An active-site cysteine is the most distinctive residue of this site: peptidases of the C39 family use it to cut peptide bonds. The target is an archaeal protein annotated as a Peptidase C39 domain-containing protein, and the binder is a nanobody, which meets its target mainly through three loops, CDR1, CDR2 and CDR3. No binding was measured in a laboratory; the structures are computed, and each effect was called from a structure prediction model's own confidence in the interface.

Target sequence: MNIRLPYFKQENWYTCGPACLRMVLAFFGVTRTESEVKAACGTTELGTTPMQISAAAQKSGLKSTSVKNANIDDLKQEIKEGKPVIALVDSSYLYGGVSGFGHFIVILGFTDEELVYHDPDVSEGKFMKCKLETFNAAWNATRCWMIKIEKE
Starting nanobody: QVQLVESGGGLVQAGASLRLSCAASGSLKGDDLLGMGWYRQAPGKQRELVAAITHSGIFQNYADSVKGRFTISRDRAKNMVYLQMNSLKPEDTAVYYCNFVMLEEDTNEDSWGQGTQVTVSS

Numbering runs sequentially along each chain. The cysteine is C16, with H103 nearby. Around them the target shows aromatic residues (W13, F101, W145), a loop from G42 to T49, and charged residues including K68, D90 and R143. In the starting model, the binder's CDR1 lay on the G47–T49 stretch, CDR2 on W13 and F101, and CDR3 between L46, K68 and L88. This was the first template, the design against which the next was compared.

The first design carried L103R and T107W, both in CDR3. It was less likely to bind than the template, by the model. The binder's L103 had packed against the target's L88, while T107 only grazed Q52. The new side chains had no reliably predicted position. A likely reason is that R103 put a charge where an oily side chain had been, though the effect of W107 can't be separated. The template was unchanged.

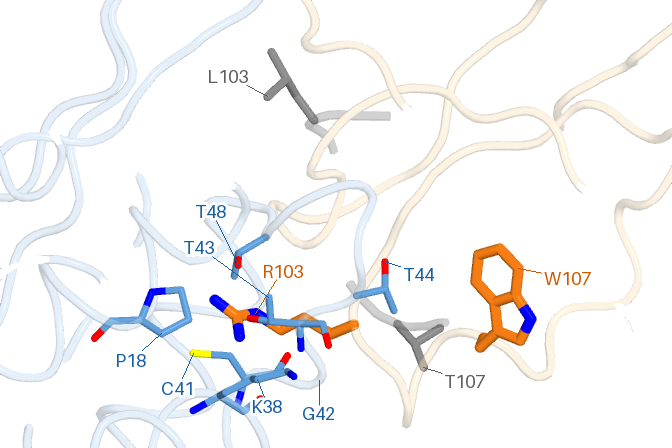
L103R and T107W laid onto the template's pose, with the old side chains in gray, the new ones in orange and the target's P18, K38, C41, G42, T43, T44 and T48 in blue. Throughout, dashed lines are the polar contacts of just the one model drawn; the text follows the consensus of the predictions, so the two can differ.

Next came L34H and G37A in CDR1, a pair predicted to be harmful. L34 had rested on the target's G47, T48 and T49, and G37 had lightly touched L46. Neither replacement was placed with confidence. Histidine is more polar than leucine, which may suit that contact less well, but either change could be responsible. The template stayed.

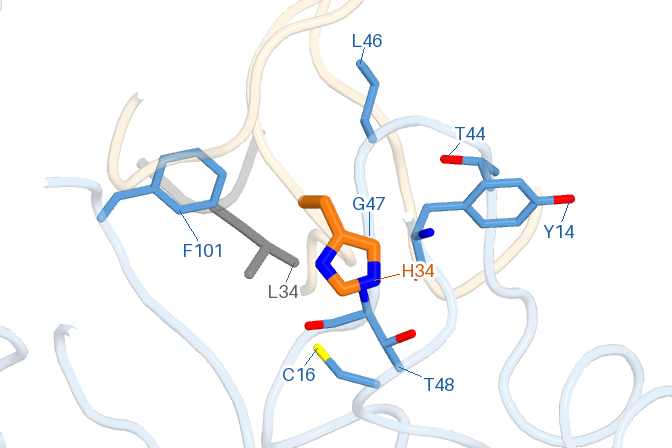
L34H laid onto the template's pose, near the target's Y14, C16, T44, L46, G47, T48 and F101.

Another design combined G35V in CDR1 with I53V in CDR2, and the model rated it less likely to bind. G35 had sat lightly against the target's L46 and F101, and I53 against F101. Their new contacts couldn't be read with confidence. Valine adds bulk at position 35, which may have crowded the loop; I53V is a milder change, but it wasn't tested alone. The template was kept.

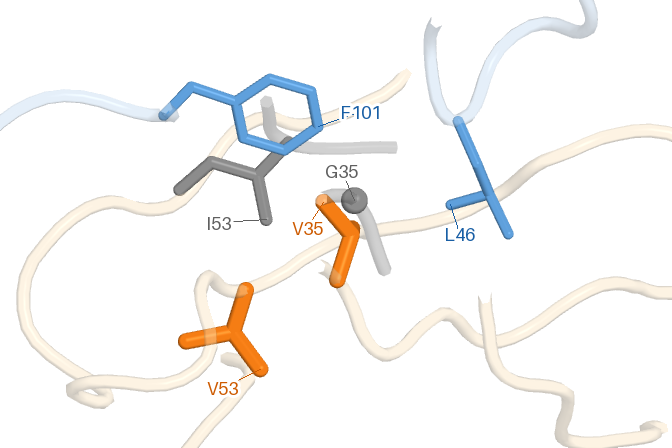
G35V and I53V beside the target's L46 and F101.

D31L and G35R, both in CDR1, were then tried together. By the model, this design too was less likely to bind. The binder's D31 had been lightly in contact with the target's A141 and R143, and G35 with L46 and F101. The pair removed a negative charge near R143 and added a long, positive side chain at 35, either of which might have hurt. No dependable new contacts were predicted, and the template did not change.

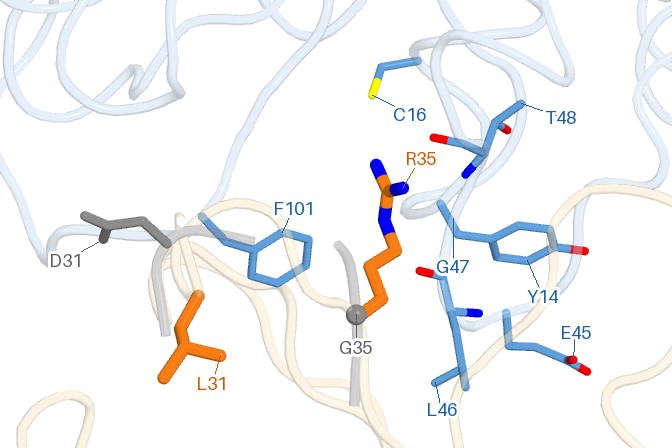
G35R and D31L laid onto the template's pose, with the target's Y14, C16, E45, L46, G47, T48 and F101.

L34Y in CDR1 was paired with E104W in CDR3. The pair was predicted to be harmful. E104 had formed a salt bridge with the target's K68 and packed on W145, while L34 covered G47, T48 and T49. Tryptophan has no charge to offer K68, a plausible part of the loss, but L34Y may have contributed. The model gave no trustworthy position for either new side chain, so the template remained.

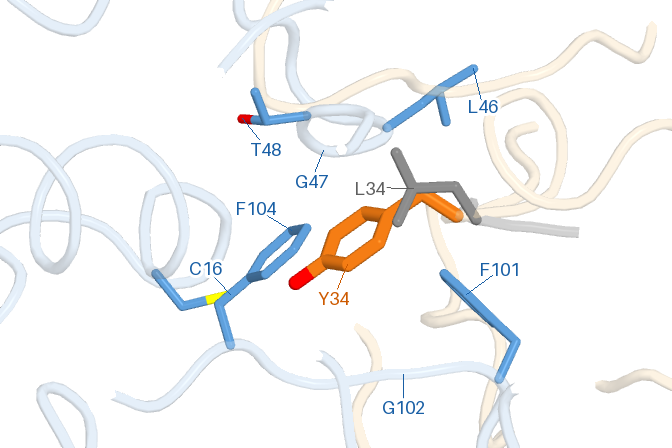
L34Y laid onto the template's pose, near the target's C16, L46, G47, T48, F101, G102 and F104.

In the next design, L33F in CDR1 accompanied A52S in CDR2, and binding was again predicted to be less likely. A52 had packed on the target's W13; L33 had made no lasting contact with the target. Serine is more polar than alanine and may suit the face of W13 less well. The old contacts don't explain any effect of L33F, and the new ones were uncertain. The template held.

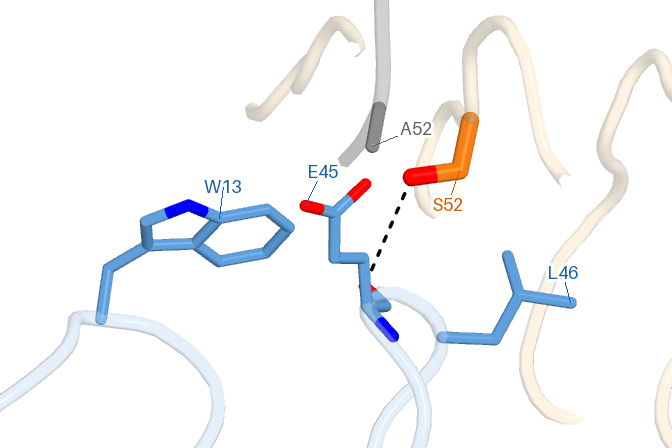
A52S near the target's W13, E45 and L46.

G35I in CDR1 and H55R in CDR2 followed, and the model predicted this pair to be harmful. G35 had only brushed L46 and F101, while the binder's H55 had packed on the target's F101 and H103. Isoleucine again placed a bulky side chain where there had been none, and arginine brought a full positive charge beside H103. Which mattered more is unknown, as the new arrangement was unresolved. The template was retained.

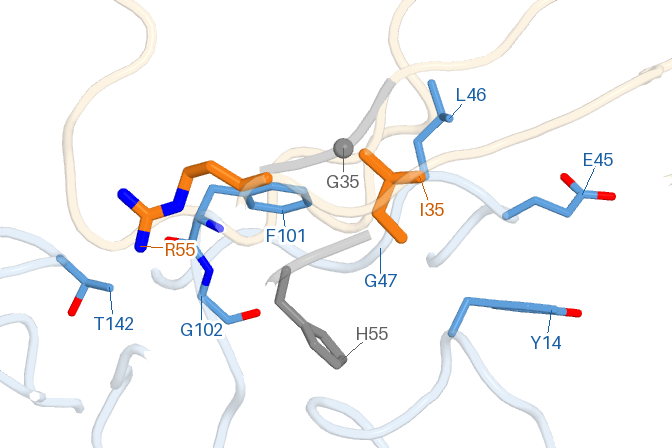
H55R and G35I laid onto the template's pose, with the target's Y14, E45, L46, G47, F101, G102 and T142.

G35F in CDR1 was joined to V101Y in CDR3. This design was less likely to bind than the template, by the model. V101 had packed on the target's L46, and G35 sat close to the same residue. Both replacements put a large aromatic ring where there had been a small residue, so crowding is a reasonable guess, although the model showed no clear new pose. The template was not replaced.

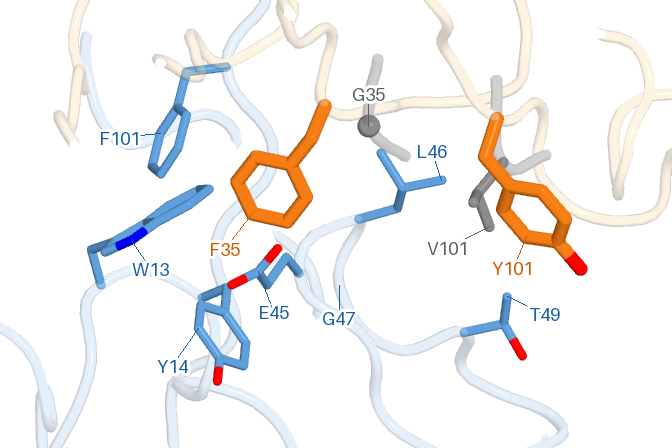
G35F and V101Y near the target's W13, Y14, E45, L46, G47, T49 and F101.

With L34F in CDR1 and H55K in CDR2, the prediction was once more harmful. The binder's L34 had lain on G47, T48 and T49, and H55 on F101 and H103. Phenylalanine is as oily as leucine but bulkier, so shape may matter at 34 as well as polarity. Lysine's charge at 55 is another possible cause. Neither new side chain had a firm predicted position, and the template carried on.

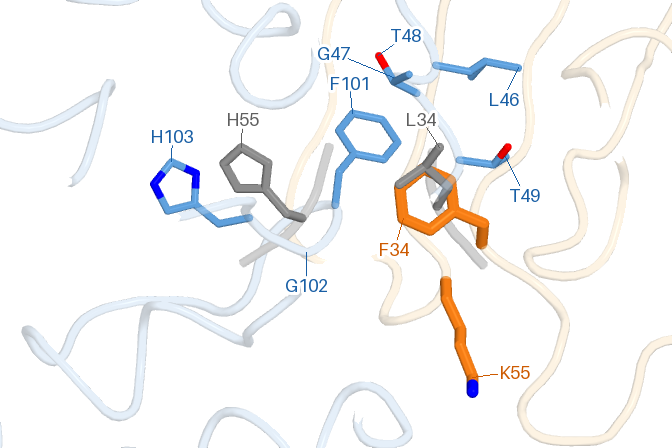
L34F and H55K near the target's L46, G47, T48, T49, F101, G102 and H103.

G35P and M36A, neighbors in CDR1, came next. Together they made binding less likely, by the model. Both original residues had lightly touched the target's L46, and G35 also F101. Proline is far more rigid than glycine and may have changed the loop's path, while M36A removed oily surface. The new contacts were not defined well enough to choose between these. The template stayed in place.

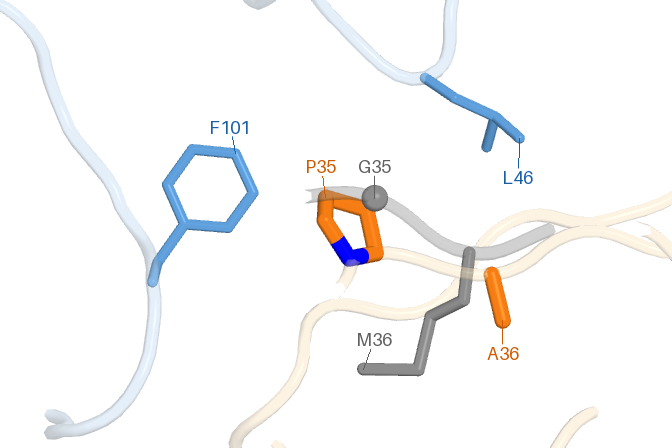
G35P and M36A beside the target's L46 and F101.

T54S in CDR2 was combined with D106E in CDR3, and this design was more likely to bind than the template, by the model. S54 kept the contact with the target's F101 but lost the one with W13, and E106 still packed on M51. Elsewhere, L34 lost its contact with T48. The listed contacts therefore don't explain the gain, and the two replacements can't be ranked. Both were carried forward in a new template.

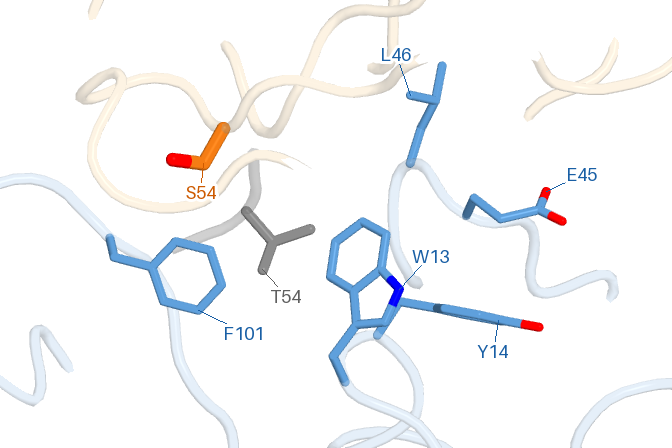
T54S near the target's W13, Y14, E45, L46 and F101.

Two more CDR3 replacements, L103V and E105A, were added to that template. The result was predicted to be very helpful, making binding far more likely. V103 packed on the target's P50, L88 and W145, where L103 had reached only L88. A105 kept the hydrogen bond to T49, which comes from the binder's backbone and so didn't need the glutamate side chain. The shorter valine may simply fit better, but the pair was tested as one. Both changes entered the template.

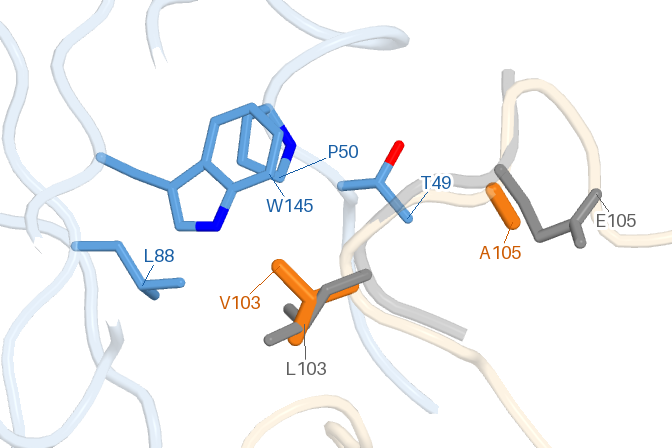
L103V and E105A near the target's T49, P50, L88 and W145.

L34Y returned in CDR1, this time with E106G in CDR3. The pair was predicted to be severely harmful. L34 had packed on the target's T48 and T49, and E106 on M51. Glycine has no side chain with which to cover M51, and tyrosine is larger and more polar than leucine; either could have contributed. The model offered no confident new contacts. The template was left as it was.

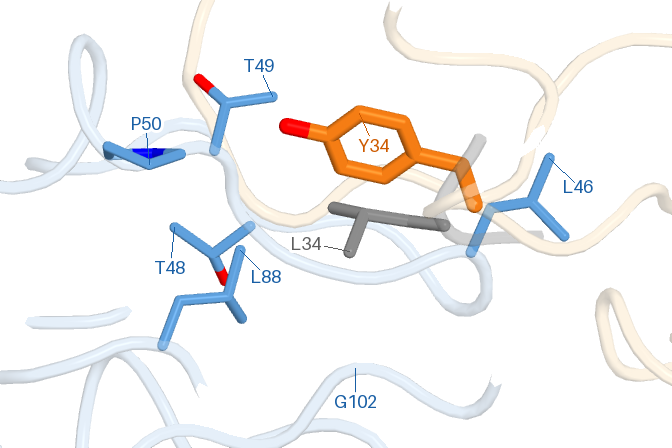
L34Y laid onto the template's pose, near the target's L46, T48, T49, P50, L88 and G102.

D32H in CDR1 was tested with E109P in CDR3, and the pair was predicted to be helpful. D32 had formed a salt bridge with the target's R143. H32 instead hydrogen-bonded to D90 and to the backbone of A141, and packed on D90, G100, F101, A141 and T142. The whole pose shifted: L33 gained contact with F101 and backbone hydrogen bonds to G100 and G102, while Y39, F59 and N61 lost contacts with E45 or W13. The wider CDR1 contact may account for the gain, but P109, like E109, had no steady target contact, so its share is unknown. Both replacements joined the template.

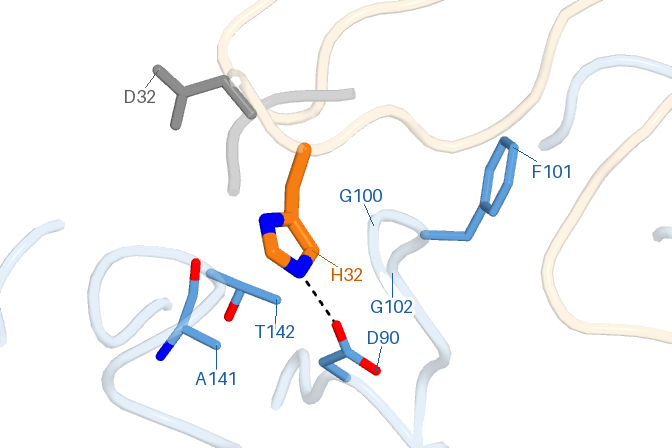
D32H with the old binder laid onto the new pose, near the target's D90, G100, F101, G102, A141 and T142.

On this template, L33T in CDR1 and V101F in CDR3 were tried. Binding became far less likely, by the model. L33 had packed on the target's F101, and V101 on L46. Threonine is smaller and more polar than leucine, while phenylalanine is much bulkier than valine, so each may have spoiled an oily contact. No reliable replacement contacts appeared, and the template was unaltered.

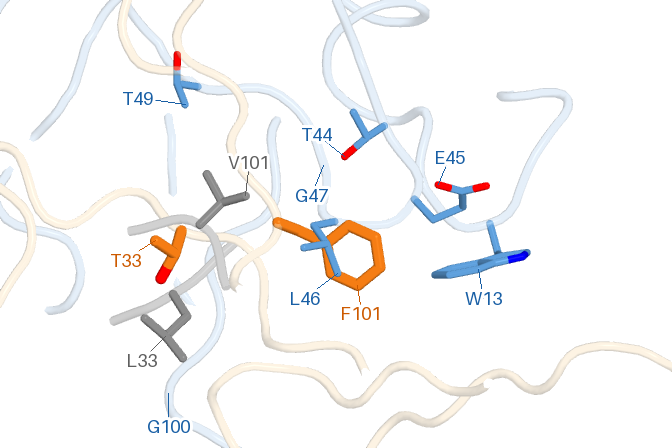
V101F and L33T laid onto the template's pose, with the target's W13, T44, E45, L46, G47, T49 and G100.

G35P appeared again in CDR1, now with H55Y in CDR2, and the design was predicted to be strongly harmful. G35 had by then formed a backbone hydrogen bond with the target's L46, and H55 had hydrogen-bonded to and packed on H103 and D121. Proline's stiffness may have disturbed the CDR1 contact, but this design alone can't clear H55Y of blame. The new pose was uncertain. The template stood.

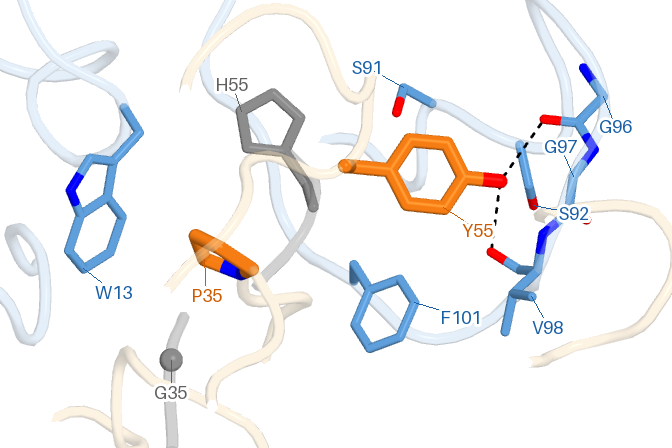
H55Y and G35P near the target's W13, S91, S92, G96, G97, V98 and F101.

H55Y was then paired with A105Q in CDR3. This combination was predicted to be harmless, about level with the template. Y55 gave up the hydrogen bonds to the target's H103 and D121 but still packed on both, also packed on C16 and F101, and hydrogen-bonded to Q10. Q105 made a backbone hydrogen bond to T49. These gains and losses may roughly balance. With no clear improvement, the template kept H55 and A105.

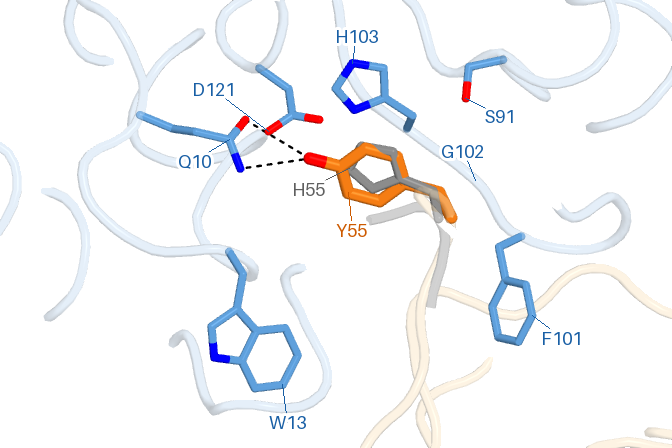
H55Y near the target's Q10, W13, S91, F101, G102, H103 and D121.

The last template was therefore the best design overall, far more likely to bind than the starting nanobody, by the model. It carries D32H, T54S, L103V, E105A, D106E and E109P.

Final nanobody: QVQLVESGGGLVQAGASLRLSCAASGSLKGDHLLGMGWYRQAPGKQRELVAAISHSGIFQNYADSVKGRFTISRDRAKNMVYLQMNSLKPEDTAVYYCNFVMVEAETNPDSWGQGTQVTVSS

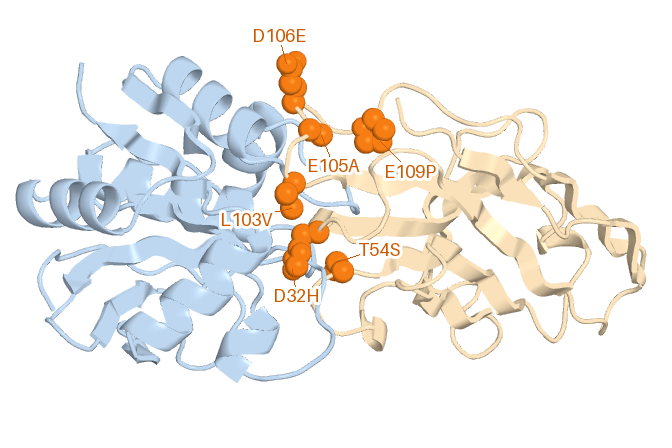
The whole final complex, with the target in pale blue, the binder in pale orange and the side chains that differ from the start as orange spheres.

For this target, the predictions favor a CDR1 that sits closely along the G100–G102 strip and the G47–T49 loop. In the final model, position 32 is a histidine that hydrogen-bonds to D90, and 33 a leucine against F101. Position 34 also appears to want leucine: histidine, tyrosine and phenylalanine all appeared in losing pairs. Position 35 is best left as glycine, since valine, arginine, isoleucine, phenylalanine and proline all came with losses, though never alone.

In CDR2, the predictions favor a small, nonpolar residue at 52 against W13. At 55, histidine can reach H103 and D121, and tyrosine was tolerated in one of its two pairs; arginine and lysine are better avoided. In CDR3, compact oily side chains suit 101 and 103, near L46 and L88, whereas the aromatic replacements at 101 and the arginine at 103 came in losing pairs. A glutamate at 104 answers K68's positive charge. Glutamate is also the favored choice at 106, where glycine was part of a severe loss. Because every design changed two positions at once, these are preferences to test one by one, not settled rules.